# Nanobody substitutions against a Chryseobacterium STAS domain-containing protein

Target sequence: MIVLNDVELIMPLRSVGLLKDGLFGISQLYFSENYFEATEVIAIKELEKNGDLTIFDLSNDFFSFYNKNHALNPNIAVTDISSVYYAQKYKLTLVSRCKHVGKFASQCDVNICEPIEALKAINANKEQINILEYIMTSIMTN

Starting nanobody, numbered sequentially: QVQLVETGGGLVQPGGSLRLSCTASGFDVSRKDLTWYRQAPGKQRELVAVITALRDKRNYTDSVRGRFTISRDNTKNMVYLQMNSLKPEDTAVYYCNVGSRTSWGQGTQVTVSS

Predicted complex (target, then binder):
Amino acid sequence: MIVLNDVELIMPLRSVGLLKDGLFGISQLYFSENYFEATEVIAIKELEKNGDLTIFDLSNDFFSFYNKNHALNPNIAVTDISSVYYAQKYKLTLVSRCKHVGKFASQCDVNICEPIEALKAINANKEQINILEYIMTSIMTN
Amino acid sequence: QVQLVETGGGLVQPGGSLRLSCTASGFDVSRKDLTWYRQAPGKQRELVAVITALRDKRNYTDSVRGRFTISRDNTKNMVYLQMNSLKPEDTAVYYCNVGSRTSWGQGTQVTVSS
Repeated sequence: MIVLNDVELIMPLRSVGLLKDGLFGISQLYFSENYFEATEVIAIKELEKNGDLTIFDLSNDFFSFYNKNHALNPNIAVTDISSVYYAQKYKLTLVSRCKHVGKFASQCDVNICEPIEALKAINANKEQINILEYIMTSIMTN
Repeated sequence: QVQLVETGGGLVQPGGSLRLSCTASGFDVSRKDLTWYRQAPGKQRELVAVITALRDKRNYTDSVRGRFTISRDNTKNMVYLQMNSLKPEDTAVYYCNVGSRTSWGQGTQVTVSS
């Protein structure tokens, strides 16, 4: 399983058949109207129900993790800190394109990689990678 | 355009109660994770409570669990923090926030003093 910080990639990953078998997990704290439309929230709930996507529950010990770490990392949000927390907690690789998240992940001894590196690690084929690279280029201009 | 305005702070005795309110504009509180933070003089800002958009899950930092309750009113576009059994250690400026937002309003002062 890989923790996905770039949650805007969920529906693209689904569209190419890579969002399956619990390969990806996300923090529950990423839900906002800017990332997911109401119809997408319904789809994400179905993905969790079917075991295709893991959504981490908000744990009690996250609060102490956040409160210890956020002052040293003023450029990252509570949502980003939670992704690093779950990656550390479950000893998982974190996928993020954010350099501030990457710096914090390194401080927490969390392995971090770019989305393309994660796709190669899960043996995505060339067509899947090419489609996702095109979509990521469009998303990144946001 | 996103605005969050905190109200309801004040002076209260130990063991007392207060209800903080957060009036939201520029977004729908039903669609976002909502948070309360606090900052005491000379201390770092502390995450206190979260209510999630996806599953409406509530959770709290250990020092307030069982005493504080986060909630929201989607029809009024408001977020609340009910604070019971208040202690001097709860004295702080309280802030609400939303999702991944990193900017802050003015907050509301809560003072618990005998």

All structures and binding outcomes here are computed by a model, not measured in an experiment.

## D to S at position 33, G to A at position 99

How does this variant compare with the starting nanobody?

Prediction: It comes out ahead and becomes the parent sequence. In CDR1, D33 rests against target L29, whereas S33 only grazes that region. In CDR3, A99 forms a backbone hydrogen bond with target V78, which G99 merely brushes. Removing a charge beside leucine or stiffening the loop could each help.

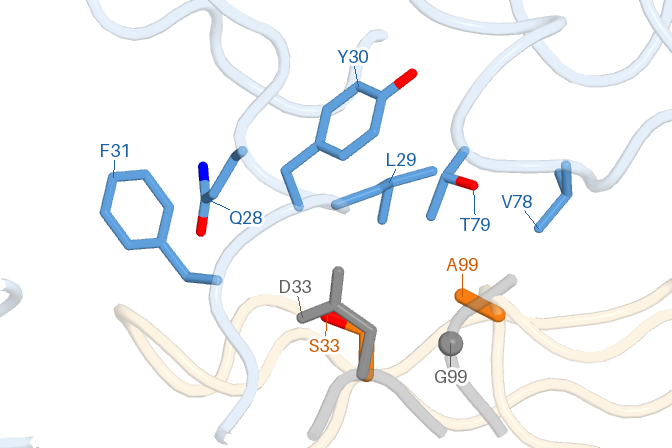
D to S at position 33 and G to A at position 99 near target L29 and V78, with old side chains gray, new ones orange and target residues blue. Dashes in these pictures mark polar contacts in a single prediction; the description keeps to bonds found in a majority of the models.

## T to D at position 52, A to L at position 99, T to S at position 102

What do these CDR2 and CDR3 substitutions do?

Prediction: The variant falls far behind. The parent's T52 hydrogen-bonds to target Q28, A99 to V78, and T102 touches target A77. The variant has no reliable pose, so contacts cannot identify the cause.

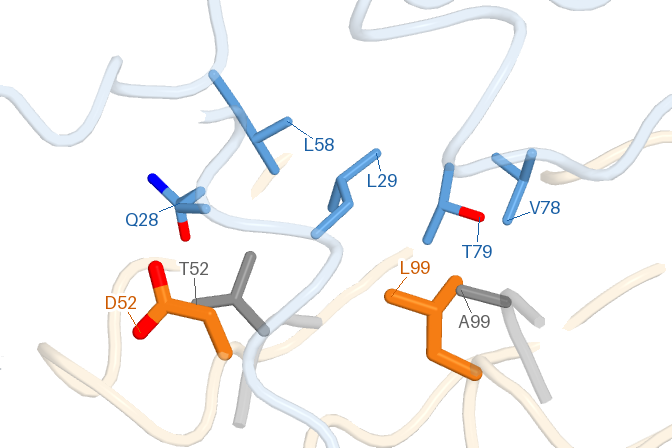
A to L at position 99 and T to D at position 52, with target Q28, L29 and V78.

## D to T at position 28, S to N at position 33

How does this CDR1 pair fare?

Prediction: It finishes about level, so the parent sequence stays. Binder residue 28 hardly reaches target E33 in either form. N33 leans on target L29 and hydrogen-bonds to its backbone, a closer engagement than serine's that brings no net gain.

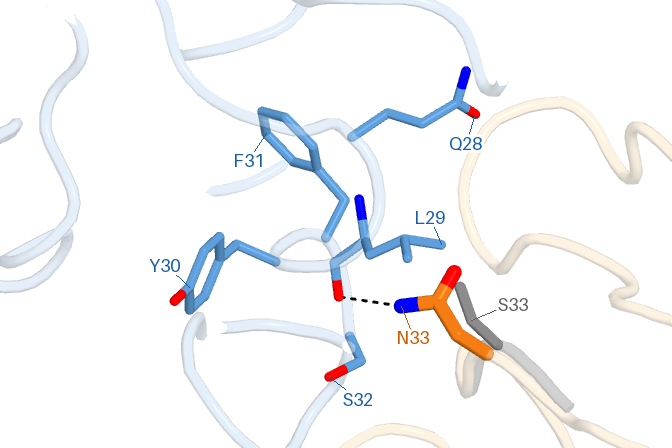
S to N at position 33 beside target L29 and F31.

## R to L at position 31, K to I at position 32, N to K at position 59

Where does this variant land?

Prediction: Far behind the parent sequence. In CDR1, L31 trades a salt bridge with target E33 for contact with A38, and I32 trades a hydrogen bond to target N34 for contact with F31 and S32. In CDR2, K59 loses asparagine's hydrogen bonds to target N60 and the L58 backbone. The combined loss of polar pairing may be responsible.

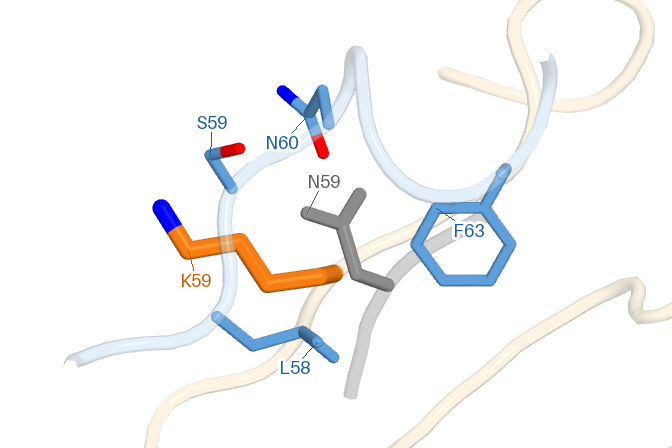
N to K at position 59 beside target L58, N60 and F63.

## K to Y at position 32, S to T at position 100, R to S at position 101

What follows from changing CDR1 and CDR3 together?

Prediction: This variant comes out ahead and is the new parent sequence. Y32 gives up lysine's hydrogen bond to target N34 but lies against target S32 and E33, hydrogen-bonding to the latter. T100 picks up the bond to N34 while keeping contact with target Y35. S101 skims target A77, where arginine had no stable partner. A better fit to this polar loop is plausible, though no substitution is isolated.

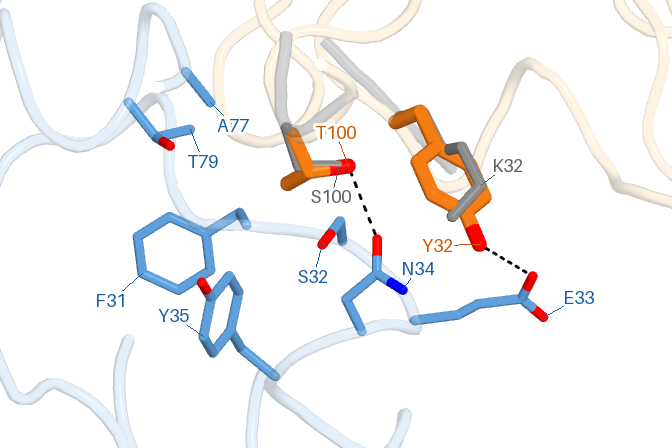
S to T at position 100 and K to Y at position 32, with target E33, N34 and Y35.

## Y to R at position 32, S to N at position 33, T to S at position 100

How do these polar replacements compare?

Prediction: They are roughly even with the parent sequence, which stays. R32 replaces tyrosine's hydrogen bond to target E33 with a salt bridge, and N33 bonds to the target L29 backbone. S100 keeps threonine's contacts with target N34 and Y35, suggesting that either hydroxyl side chain serves.

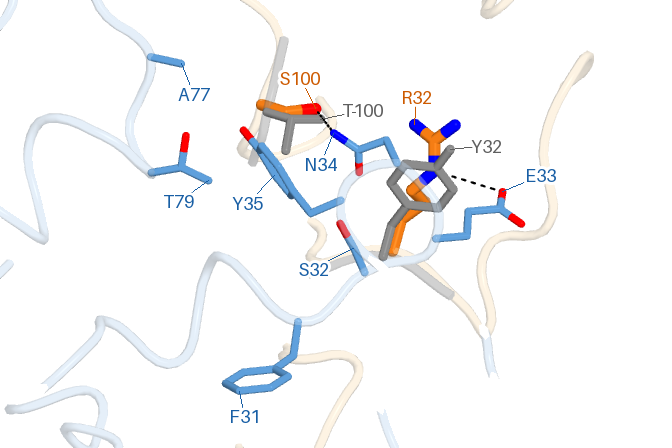
T to S at position 100 and Y to R at position 32 near target E33, N34 and Y35.

## R to E at position 31, Y to S at position 32, T to V at position 52

What happens with these CDR1 and CDR2 substitutions?

Prediction: The standing hardly changes, and the parent sequence is kept. E31 loses the salt bridge to target E33 and puts like charges together, though their backbones hydrogen-bond. The binder's S32 loses steady contact, and V52 touches target Q28 without threonine's hydrogen bond. The contacts do not explain why this costs so little.

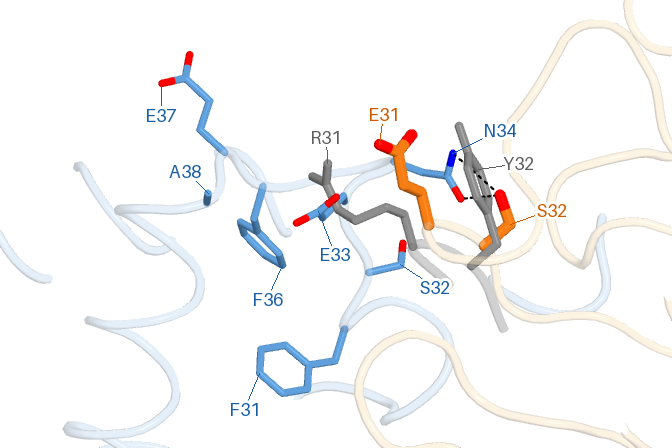
R to E at position 31 and Y to S at position 32 around target E33.

## R to K at position 31, R to T at position 58

How does replacing these arginines play out?

Prediction: Neither ahead nor behind, so the parent sequence remains. K31 preserves the salt bridge with target E33 but drops the hydrogen bond to the target F36 backbone. Binder position 58, in CDR2, has no lasting contact before or after.

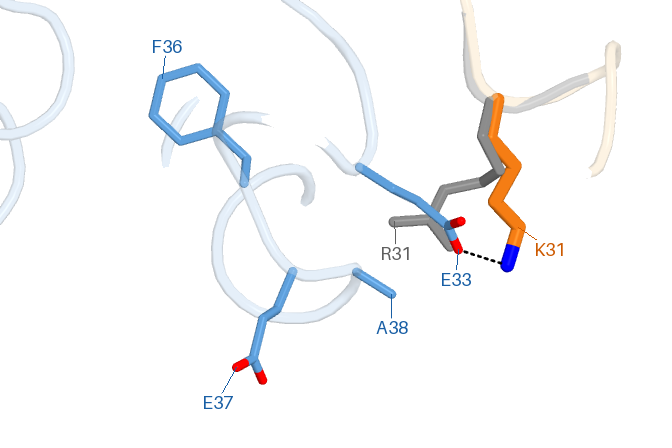
R to K at position 31 beside target E33 and F36.

## S to N at position 33, L to R at position 54, T to S at position 100

How does this variant measure up?

Prediction: It comes out behind. N33 and S100 make the contacts they made in an earlier, level variant, which casts suspicion on CDR2's R54. It still touches target F31 and I55 but exchanges contact with K45 for a salt bridge to E48, while the binder's T52 loses its hydrogen bond to target Q28. Leucine may suit this partly hydrophobic patch better.

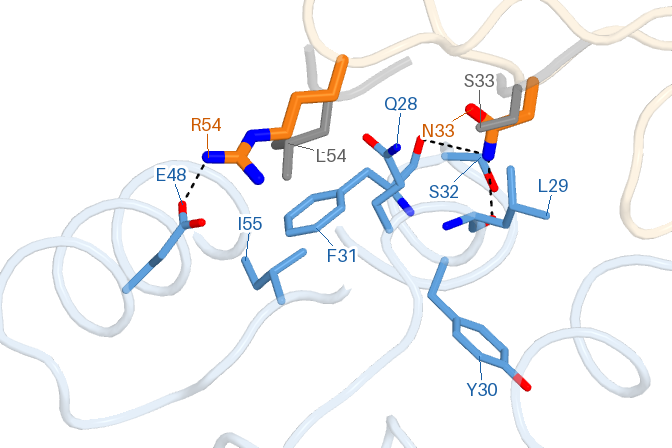
L to R at position 54 and S to N at position 33, with target L29, F31, E48 and I55.

## V to G at position 50, A to F at position 99

What comes of shrinking one side chain and enlarging another?

Prediction: The variant trails by a wide margin. V50, in CDR2, sits against target L58 and F63, while glycine scarcely reaches F63. F99 presses on target L29, L58 and V78, where alanine makes only light contact. Lost hydrophobic packing, crowding by the ring, or both may be to blame.

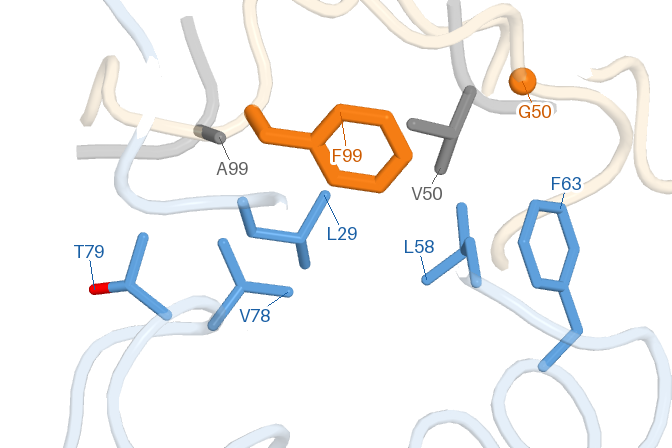
A to F at position 99 and V to G at position 50 among target L29, L58, F63 and V78.

## L to I at position 54, A to F at position 99

Where does this hydrophobic pair place?

Prediction: Far behind the parent sequence. I54 retains leucine's contacts and adds a backbone hydrogen bond to target Q28. F99 again meets target L29 and V78, and the binder's R31 loses its hold on target E33 and F36. The ring may shift the pose, although it is never tested alone.

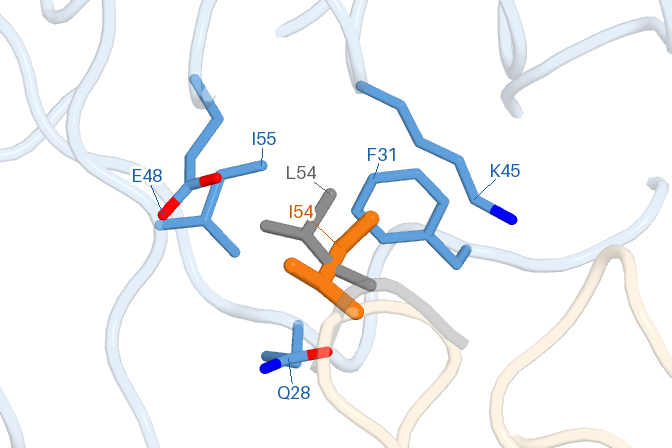
L to I at position 54 near target Q28, F31 and I55, with the old binder laid onto the new pose.

## D to H at position 28, Y to K at position 32, V to R at position 50

How do these substitutions fare?

Prediction: They leave the variant far behind, without a dependable pose. Binder position 28 is peripheral, and earlier parents carry K32. The likeliest cause, by inference, is R50, a long, charged side chain where valine meets hydrophobic target L58 and F63.

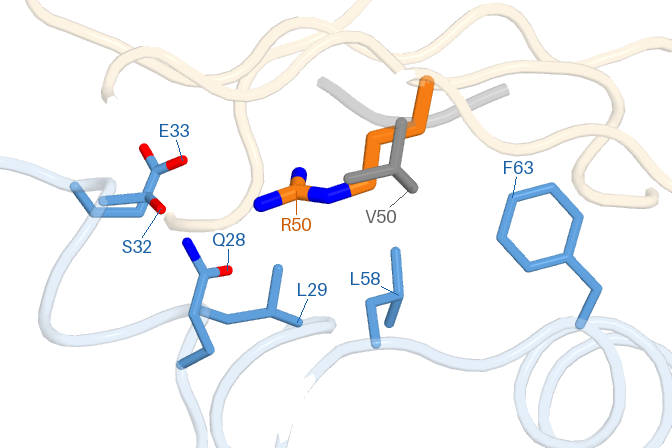
V to R at position 50, with target L58 and F63.

## R to G at position 55, S to K at position 101

What is the effect of this pair?

Prediction: Essentially a tie, and the parent sequence stays. G55 forfeits CDR2's arginine salt bridges with target E48 and D57, while K101, like serine, only brushes target A77. These bridges may contribute little because water competes for the charges.

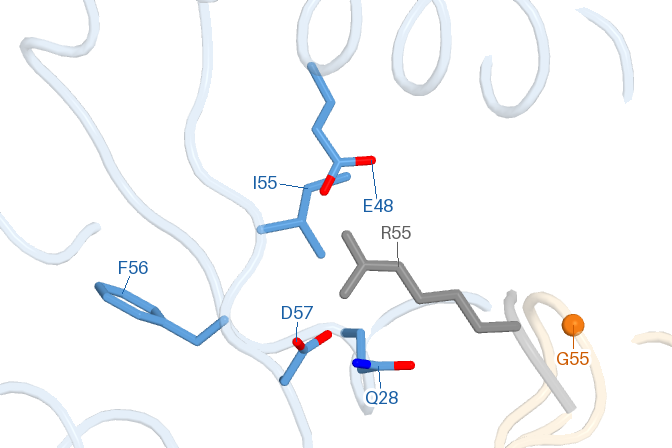
R to G at position 55 near target E48 and D57.

## R to K at position 31, T to S at position 100

How do these conservative substitutions compare?

Prediction: They keep pace with the parent sequence without replacing it. K31 maintains the salt bridge to target E33, and S100 still hydrogen-bonds to target N34 and touches Y35. The preserved chemistry probably explains the tie.

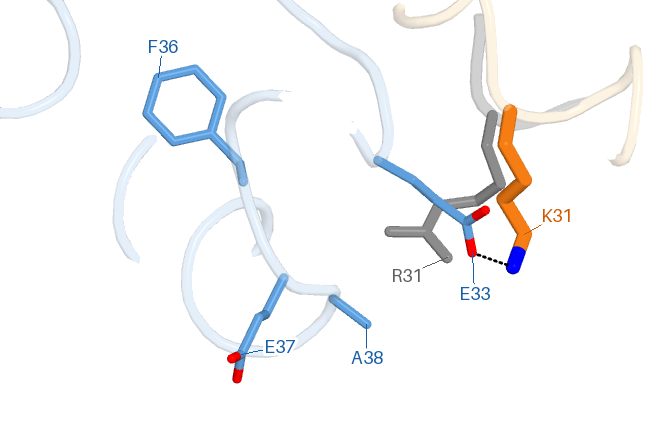
R to K at position 31, with target E33 and F36.

## F to H at position 27, V to W at position 50, T to V at position 100

What does this combination do?

Prediction: It comes out far behind. Binder position 27, in CDR1, remains marginal. W50 extends valine's contacts to target L29 and F62, but the binder's T52 loses its hydrogen bond to target Q28, perhaps through crowding. V100 keeps touching target Y35 but lacks the hydroxyl that bonds to N34. Either of these last substitutions could be costly.

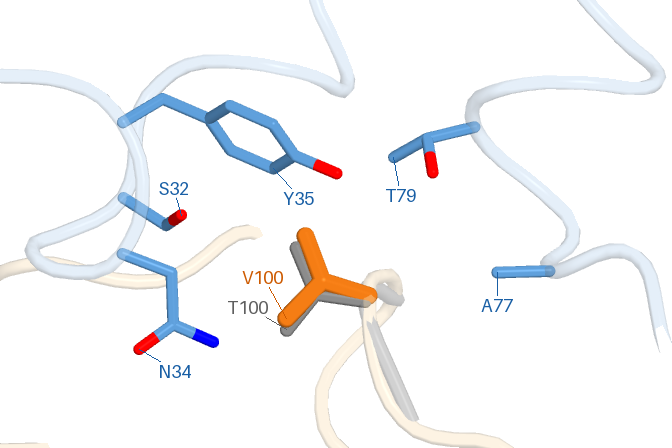
T to V at position 100 beside target N34 and Y35.

## K to G at position 57, A to I at position 99

How does this variant rank?

Prediction: About level, so the parent sequence is retained. G57, in CDR2, gives up a salt bridge with target D57. I99 settles against target L29 and V78, suggesting that this site can accept some bulk beyond alanine.

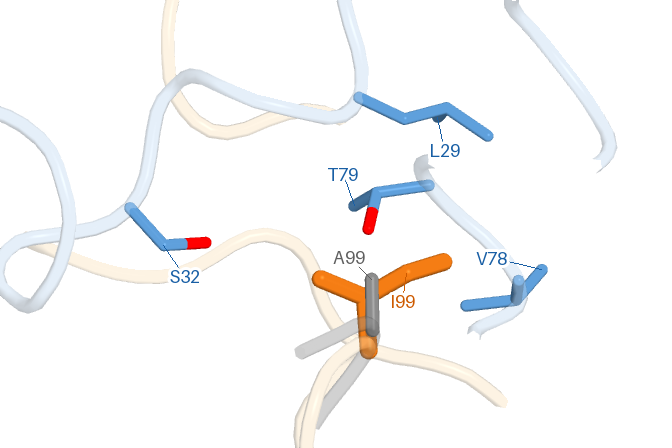
A to I at position 99 near target L29 and V78.

## What the predictions favor

The best design carries Y32, S33, A99, T100 and S101, and comes out far ahead of the start in the prediction, with a confidently modelled interface.

Final sequence: QVQLVETGGGLVQPGGSLRLSCTASGFDVSRYSLTWYRQAPGKQRELVAVITALRDKRNYTDSVRGRFTISRDNTKNMVYLQMNSLKPEDTAVYYCNVATSTSWGQGTQVTVSS

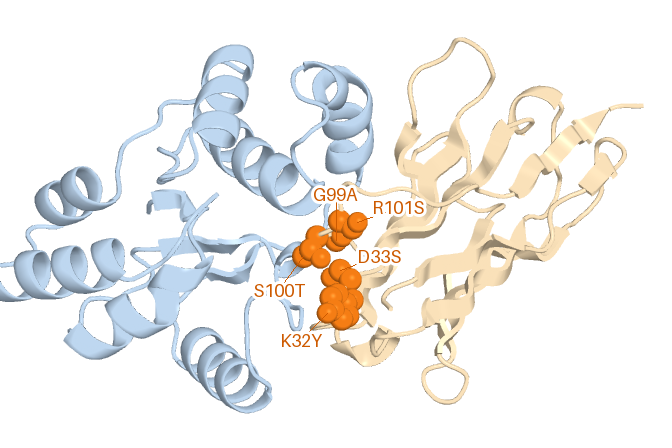
The final complex, with the target pale blue, the binder pale orange and side chains that differ from the start as orange spheres.

The predictions favor hydrophobic contact with target L58, F62, F63 and Y66, supplied by binder V50 and the untested framework residues Y37 and L47. They also favor leucine at binder position 54 against target F31 and I55, and asparagine at 59 hydrogen-bonding to target N60.

Beside the target's polar E33 to Y35 loop, they favor threonine or serine at binder position 100 and accept several polar residues at 31 and 32. Near target L29, serine or asparagine suits binder position 33, and alanine or isoleucine suits 99. The salt bridges from binder positions 55 and 57 each appear dispensable.

Since every variant combines substitutions, the cautions are inferences: avoid glycine, arginine or tryptophan at binder position 50, phenylalanine at 99, arginine at 54, and removing the polar contacts of 31, 32 and 59 together.